User: The target is a 2Fe-2S ferredoxin-type domain from Stramenopiles: MSTVSLSFVDKDGNATVVKDAAIGDSLLDVAHDNGIDIEGACEGECACSTCHVILEEHVFEDLPEMSEAEEDMLDLAAGLTDTSRLACQVHVDAGFEGAVIRLPDEITNMLD
The starting minibinder is: NLRRLISRMPLRRLLKMPAFRKFLKKYVKKYVTAEEFKAMSEKERLEYIKSVAKKLFGVDYDSLSKIDKHVLRRHVRKFNRQ

The two are predicted to dock like this:
């Protein structure tokens, strides 16, 4: 089984290294399997913005273009950046070797 | 000079400037109503966004980086939703 090493960095700068992230797994699944606290209310259906992560530019550029559904949900996220994705919609590939995935400072619930 | 800025920096940087966002918003709202935009298919919305890239920024959409494509799509969709 092919794996890559990658890191999740939280809002405070604390890094969690995942040495054996399986190619093909969603970033959400990788995070949850490694105790990384990413909200996952959407169950991989792209129905919420709670699994918002921030990617490096080169990682973002190598991914397939996001669907309209993902773009719509990302519009609801606080702290949106030019390289933001939803972790449930992003699957690990070989280009993630050494990648740093940042968690946003604030996860916006859909406020009133 | 707006023309000079367009030729010298990536579209994602241009769209961080309030003056360019205001210009884009004014352009898109002039030609497509929110109702017309909502009635478009996904393919039609993409073709409209490609036309914005060409007509307003003078660039071929398919030649843009994925980041620039994403940023342009995000702003056009956002302006037409409201």
């Amino acid at each position: 089984m092919s794996t890559v090493s990658l890191s999740f960095v939280d809002k405070d700068g604390n890094a969690t290294v995942v040495k054996d992230a399986a190619i093909g797994d969603s970033l959400l699944d990788v995070a949850h399997d490694n105790g990384i606290d990413i909200e996952g209310a959407c169950e991989g259906e792209c129905a919420c913005s709670t699994c918002h992560v921030i990617l490096e530019e080169h990682v973002f550029e190598d991914l397939p273009e996001m669907s309209e559904a993902e773009e719509d949900m990302l519009d609801l996220a606080a702290g949106l950046t030019d390289t933001s994705r939803l972790a449930c919609q992003v699957h690990v590939d070989a280009g993630f070797e050494g990648a740093v995935i940042r968690l946003p400072d604030e996860i916006t619930n859909m406020l009133d | 000079n707006l023309r000079r800025l367009i030729s010298r920096m990536p579209l994602r940087r241009l769209l961080k400037m309030p003056a360019f966002r205001k210009f884009l918003k004014k352009y898109v709202k002039k030609y497509v109503t929110a109702e017309e935009f909502k009635a478009m298919s996904e393919k039609e919305r993409l073709e409209y966004i490609k036309s914005v890239a060409k007509k307003l920024f003078g660039v071929d959409y398919d030649s843009l980086s994925k980041i620039d494509k994403h940023v342009l799509r995000r702003h056009v969709r956002k302006f037409n939703r409201q």
Where do they meet?

Reply: At an acidic stretch of target helices and loops from Glu57 to Thr83, which includes nonpolar Phe60, Met66 and Leu80. The binder presents mainly its sixth helix, rich in lysine and arginine. All structures and outcomes here are computed, so they are plausible but untested.

User: Does arginine in place of the binder's His70 damage the interface?

Reply: No, binding likely benefits, and this variant becomes the current lead. Histidine rests against the target's Phe60, Met66 and Asp82. Arginine keeps the first two and adds salt bridges to the target's Glu71 and Asp75. Its long stem and charged tip seem suited to a greasy patch edged with acids.

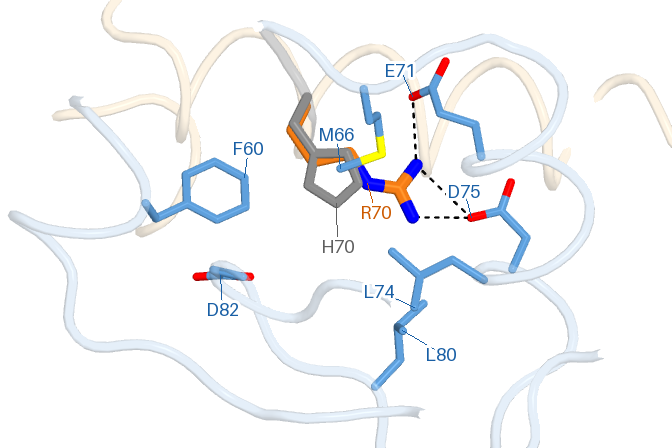
Arginine (orange) in place of His70 (gray), with target residues in blue, including Phe60, Met66, Glu71 and Asp75. Throughout, dashed lines are the polar contacts of just the one model drawn; the description keeps to bonds found in a majority of the models.

User: How does the binder compare with isoleucine in place of Lys16, tyrosine in place of Lys69 and histidine in place of Arg77?

Reply: It is predicted to bind far worse, with no reliable pose. Both lysines only graze the target, but Arg77 pairs with the target's Glu68, Asp72 and Asp75. A shorter, mostly neutral histidine probably cannot do the same.

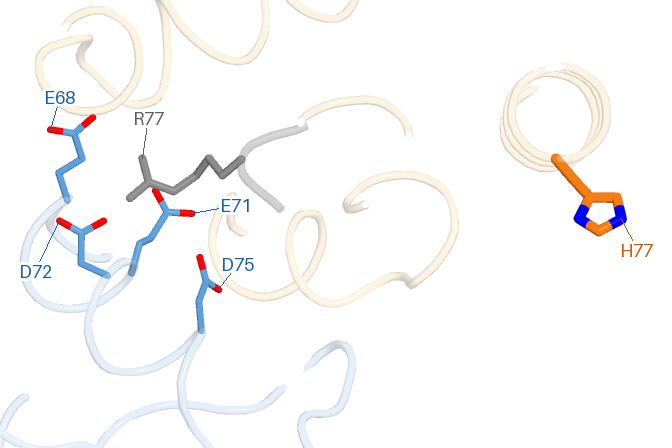
Histidine in place of Arg77, overlaid on the earlier pose near target Glu68, Asp72 and Asp75.

User: Are tryptophan in place of Glu42, leucine in place of Arg45, glutamine in place of Lys66 and glycine in place of Arg81 tolerated?

Reply: No, predicted affinity falls sharply, and the placement is uncertain. Arg45 and Arg81 give up salt bridges to the target's Glu68 and Asp75, which may outweigh relieving Glu42's repulsion from Glu68.

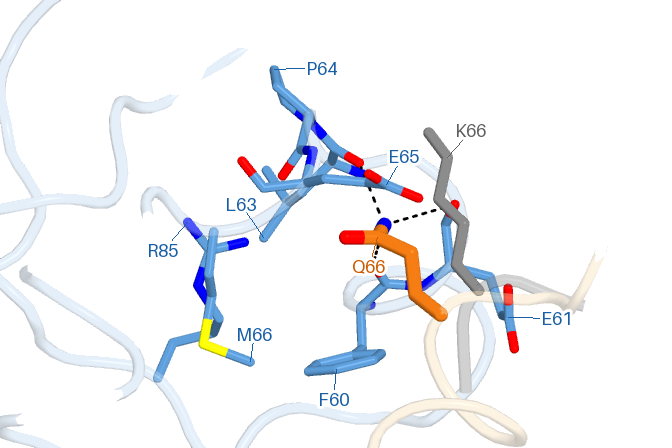
Glutamine in place of Lys66, near target Glu61, Leu63 and Glu65.

User: Would a variant with asparagine in place of Lys66, Arg73 and Arg74 outcompete the current lead?

Reply: No, it would plausibly lose badly, as no convincing complex forms. Lys66 hydrogen-bonds to the target backbone at Glu61 and Leu63, Arg73 pairs with target Glu65 and Glu71, and Arg74 with target Asp82. Asparagine lacks their reach and charge.

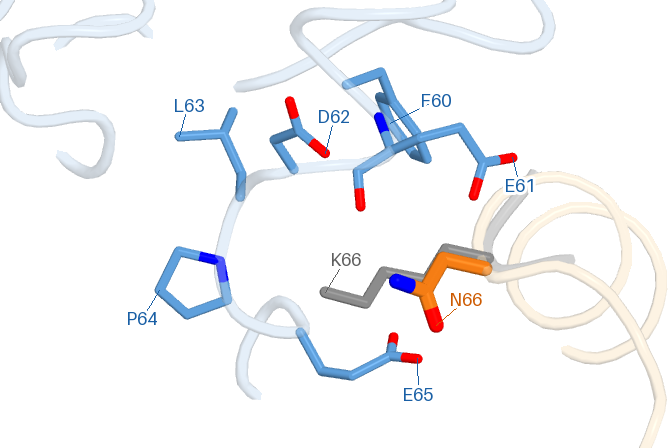
Asparagine in place of Lys66, overlaid on the earlier pose near target Glu61 and Leu63.

User: Is binding harmed by leucine in place of Arg45, arginine in place of Lys69, histidine in place of Arg70 and glutamate in place of Arg81?

Reply: Yes, it likely suffers greatly, and the docking is unresolved. The first gain is undone, the binder's 45 loses its charge, and Glu81 would probably repel the target's Asp75.

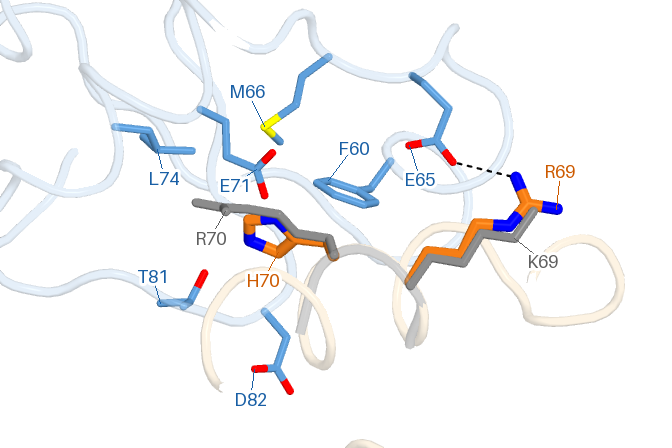
Histidine in place of Arg70 and arginine in place of Lys69, near target Phe60, Glu65 and Glu71.

User: How does it fare with glutamate in place of Lys55, glycine in place of Ser63, leucine in place of Arg70 and isoleucine in place of Val76?

Reply: Far worse in the prediction, without a settled pose. Of these, only Arg70 steadily touches the target, so its lost salt bridges are the main suspect.

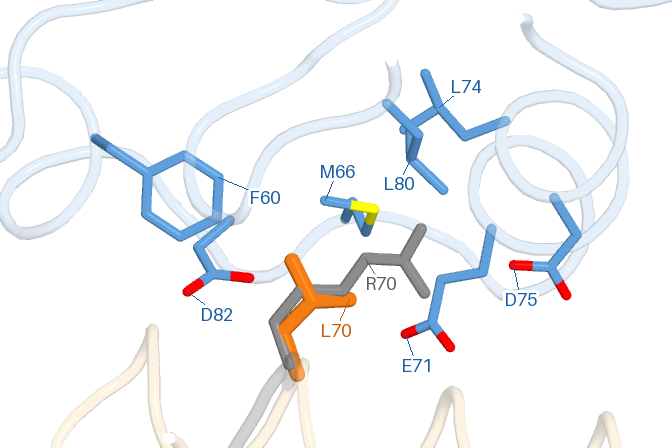
Leucine in place of Arg70, near target Phe60, Met66, Glu71 and Asp75.

User: Is affinity retained with serine in place of Thr33, glutamine in place of Arg45, and phenylalanine in place of Arg70 and Val71?

Reply: No, a large loss is predicted, with no trustworthy arrangement. Neither arginine's replacement can form salt bridges, and a ring at the binder's 71 may crowd the target's Asp82, which valine touches.

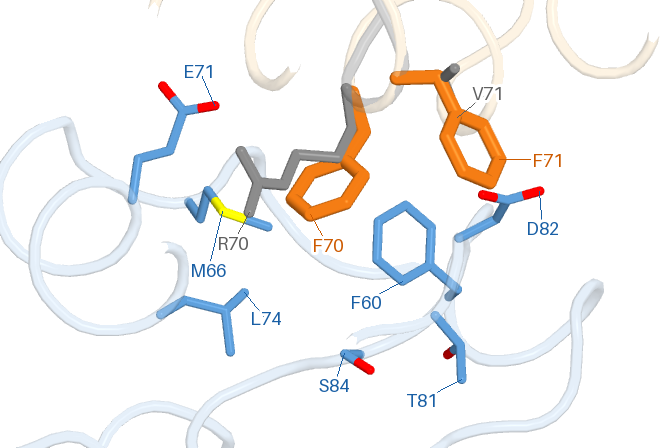
Phenylalanine in place of Arg70 and Val71, overlaid on the earlier pose near target Phe60, Glu71 and Asp82.

User: Would leucine in place of Arg4, glutamate in place of Phe20 and Phe23, and valine in place of Ile67 beat the current lead?

Reply: Yes, plausibly, and all are carried forward. Only position 67 contacts the target. Valine keeps isoleucine's packing on target Glu57, Phe60 and Glu61 and its backbone hydrogen bond, but leaves target Thr83, while the binder's Lys66 now reaches Phe60. These small shifts do not clearly explain the gain.

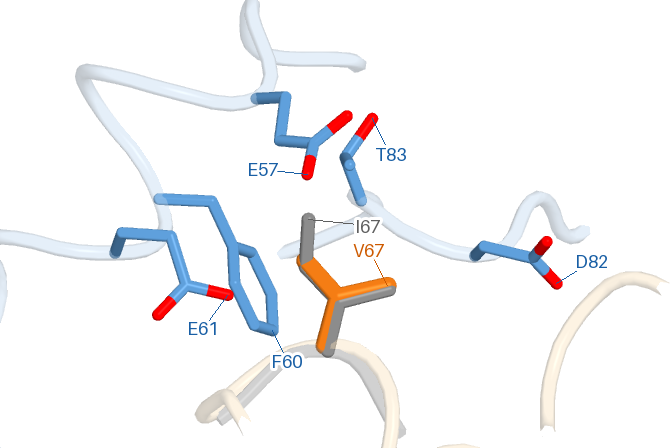
Valine in place of Ile67, near target Glu57, Phe60, Glu61 and Thr83.

User: Do arginine in place of Lys16, glutamine in place of Leu46, phenylalanine in place of Tyr48 and alanine in place of Asn80 weaken the interface?

Reply: No, binding likely improves, making this the current lead. Where lysine brushes the target's Asp82, Arg16 forms a salt bridge, a possible cause since the other replacements make no steady contact. Meanwhile the binder's Arg81 switches from target Asp75 to Asp72, and Arg77 loses its bridges to target Glu71 and Asp75.

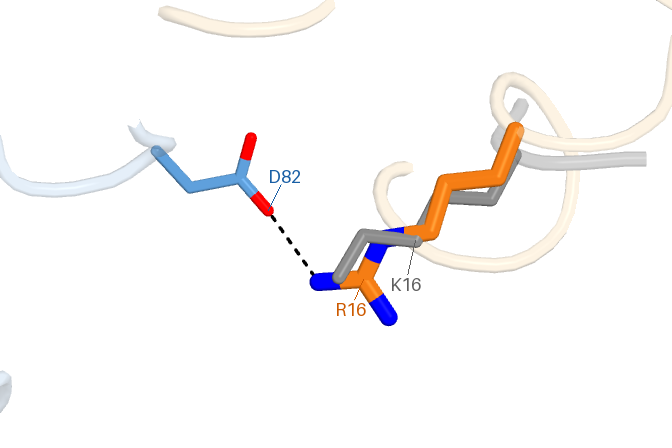
Arginine in place of Lys16, beside target Asp82.

User: How does binding compare with histidine in place of Arg45 and Ser65, tyrosine in place of Arg70 and lysine in place of Arg74?

Reply: It is modelled as much weaker, with no dependable pose. Histidine and tyrosine are poor substitutes for the arginines that pair with target Glu68, Glu71 and Asp75.

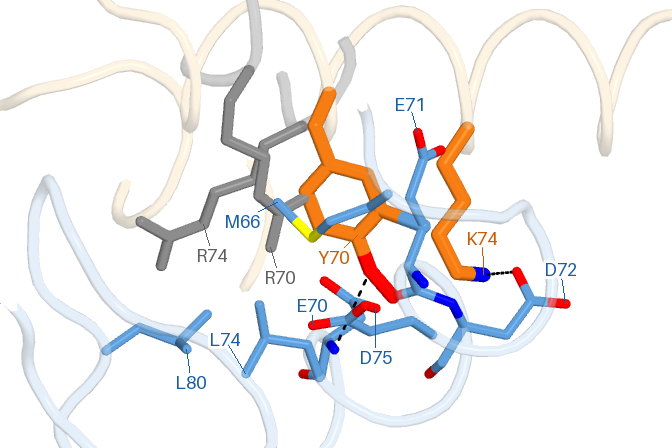
Tyrosine in place of Arg70 and lysine in place of Arg74, near target Met66, Glu71 and Leu80.

User: Does the binder tolerate methionine in place of Arg16 and Arg74, alanine in place of Val67 and tyrosine in place of Arg77?

Reply: No, expected affinity drops steeply, and no clear complex emerges. Charges facing target Asp82, Glu68 and Asp72 disappear, and alanine probably covers less of target Phe60.

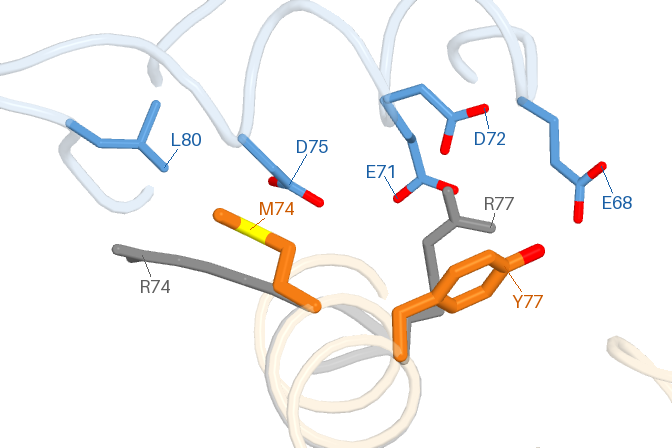
Methionine in place of Arg74 and tyrosine in place of Arg77, overlaid on the earlier pose near target Glu68, Asp72 and Leu80.

User: Would aspartate in place of Ser65, serine in place of Arg74 and leucine in place of Arg77 win out?

Reply: No, this variant would plausibly lose heavily, and its position is indeterminate. It puts an acid beside target Glu61, shortens the side chain lying on target Leu80 and removes Arg77's salt bridges.

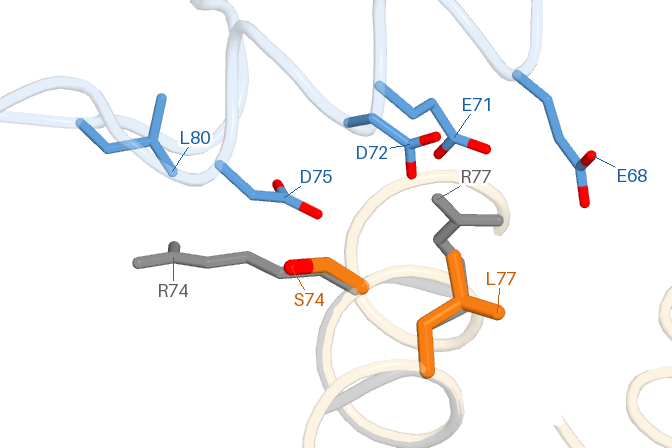
Leucine in place of Arg77 and serine in place of Arg74, overlaid on the earlier pose near target Glu68, Asp72 and Leu80.

User: Is the interface damaged by tryptophan in place of Glu42, asparagine in place of Arg70 and Arg81, and isoleucine in place of Arg73?

Reply: Yes, likely severely. Trp42 lies against target Glu68 and Glu71, and Asn70 keeps target Phe60 and hydrogen-bonds to target Asp82's backbone. But the replaced arginines' salt bridges vanish, as does Arg45's, and new bridges from the binder's Lys69 and Arg77 apparently cannot compensate.

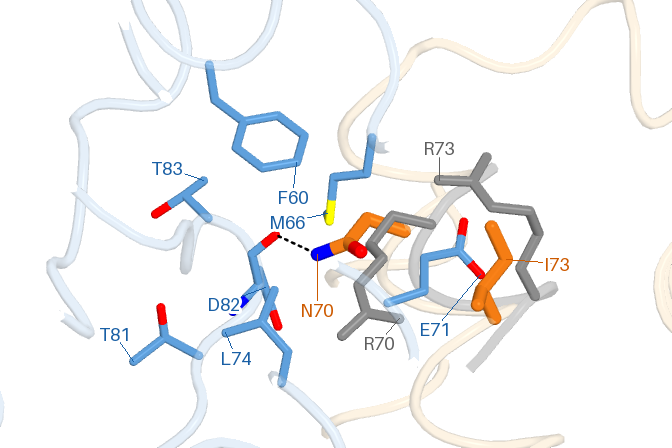
Asparagine in place of Arg70 and isoleucine in place of Arg73, near target Phe60, Glu71 and Asp82.

User: What follows from lysine in place of Arg12 and Arg74, methionine in place of Lys66 and arginine in place of Lys69?

Reply: Much poorer predicted binding, in a different pose. Lys12 leaves target Glu57 for Asp72 and Asp75, Lys74 pairs with target Glu71, and the binder's 66 and 69 lose contact. Lys66's hydrogen bonds to the target backbone may help fix the orientation, and methionine's side chain cannot supply them.

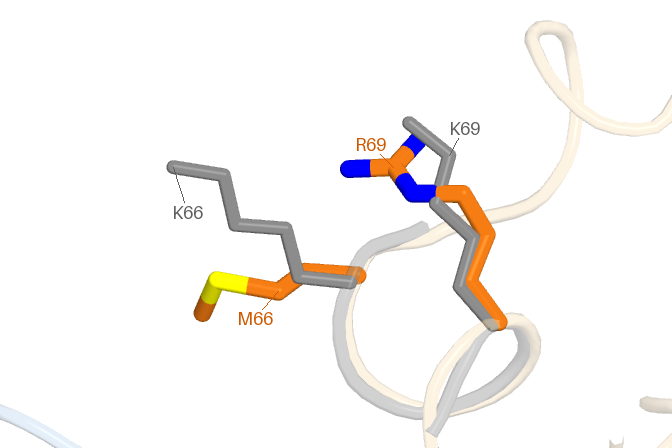
Methionine in place of Lys66 and arginine in place of Lys69, with the old binder overlaid on the new pose and no target residue near enough to draw.

User: Is lysine in place of Arg16, Val67 and Arg77 tolerated, together with isoleucine in place of Arg74?

Reply: No, computed affinity is far lower, with no credible docking. Lysine may fit poorly where compact Val67 meets target Phe60, and Arg74's contact with target Leu80 is also at stake.

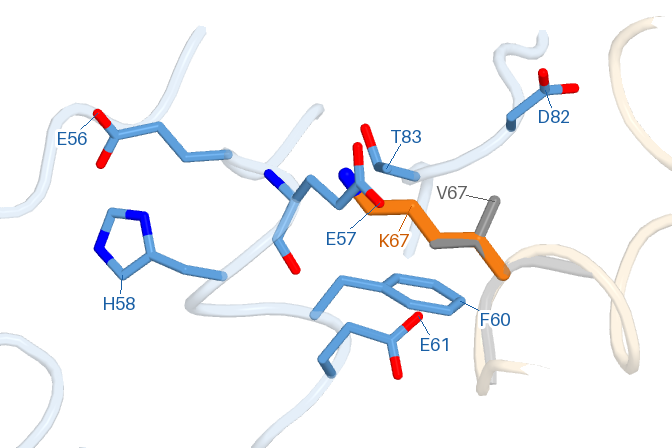
Lysine in place of Val67, overlaid on the earlier pose near target Glu57, Phe60 and Glu61.

User: Would glutamate in place of Arg12, glutamine in place of Leu15 and Val71, and isoleucine in place of Val67 outcompete the current lead?

Reply: No, it would plausibly lose. Gln15 hydrogen-bonds to target Leu80's backbone and Ile67 regains target Thr83, but Gln71 only skims target Asp82. Reversing the charge at the binder's 12 breaks the bridge to target Glu57, a likely cost.

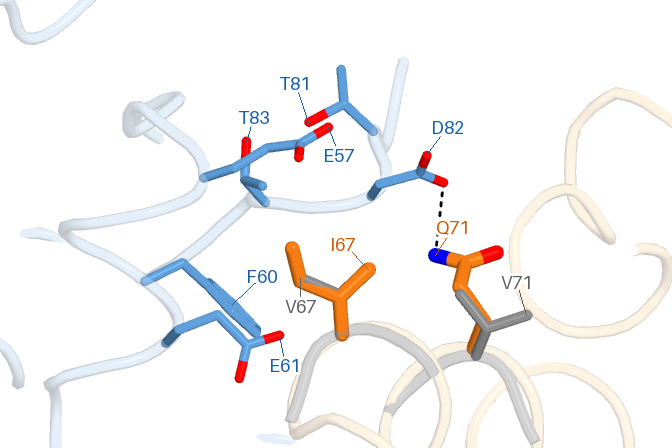
Isoleucine in place of Val67 and glutamine in place of Val71, near target Phe60, Asp82 and Thr83.

User: Does binding suffer with lysine in place of Arg16 and Arg45, isoleucine in place of Glu42 and leucine in place of Arg70?

Reply: Yes, likely a great deal, and no firm pose appears. The lysines preserve charge, so suspicion again falls on leucine, which cannot pair with target Glu71 and Asp75.

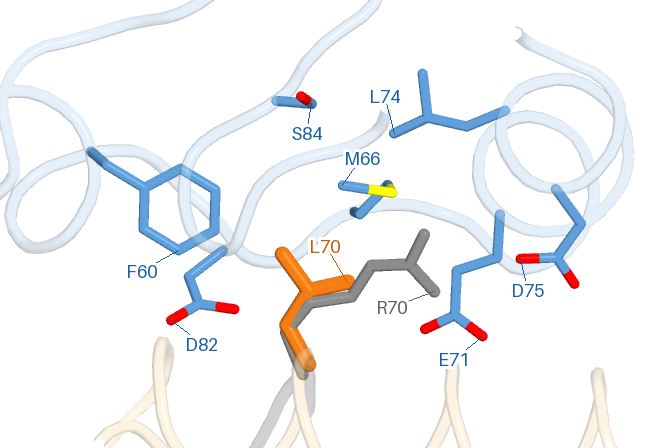
Leucine in place of Arg70, near target Phe60, Met66, Glu71 and Asp75.

User: How does the binder compare with glutamine in place of Arg21, arginine in place of Lys69 and lysine in place of Arg77?

Reply: It is predicted to bind better and becomes the current lead. Arg69 turns a glancing contact with target Glu65 into a salt bridge. Lys77 keeps target Glu68 and Asp72 and adds Glu71, while Gln21 stays off the interface. Both Arg69 and Lys77 also occur in losing variants, suggesting that their companions there are to blame.

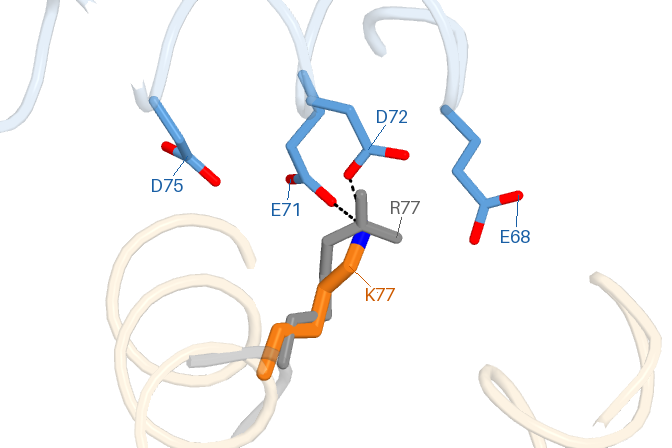
Lysine in place of Arg77, near target Glu68, Glu71 and Asp72.

User: Which design is best overall?

Reply: This one, predicted to bind far better than the start, with a confident interface: NLRLLISRMPLRRLLRMPAEQKELKKYVKKYVTAEEFKAMSEKERQEFIKSVAKKLFGVDYDSLSKVDRRVLRRHVKKFARQ

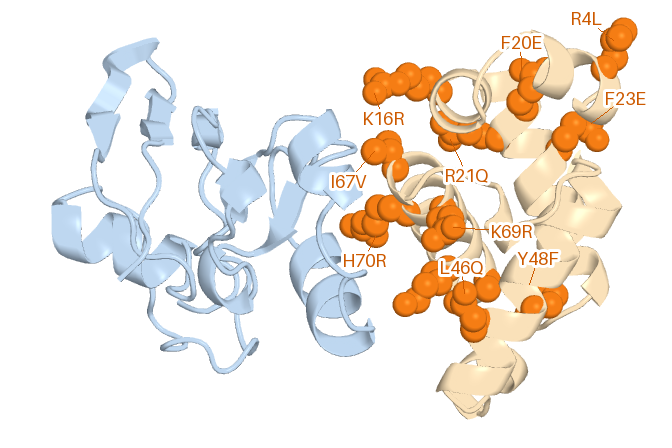
The final complex, with the target pale blue, the binder pale orange and side chains that differ from the start as orange spheres.

User: What does this target want from a binder?

Reply: The predictions favor long, positive side chains along the sixth helix. The clearest case is Arg70, which covers target Phe60 and Met66 while pairing with Glu71 and Asp75. Around it, they favor the binder's Lys66 for backbone hydrogen bonds, Arg69 and Arg73 for target Glu65, lysine or arginine at 77 for target Glu68 and Asp72, and Arg74 against target Leu80. Compact nonpolar residues suit the binder's 67 and 71, while its arginines at 12, 16, 45 and 81 engage outlying acids.

They disfavor neutralizing or reversing these charges, even with hydrophobic residues that add packing. Most replacements come in groups, however, so individual roles beyond position 70 remain inferences.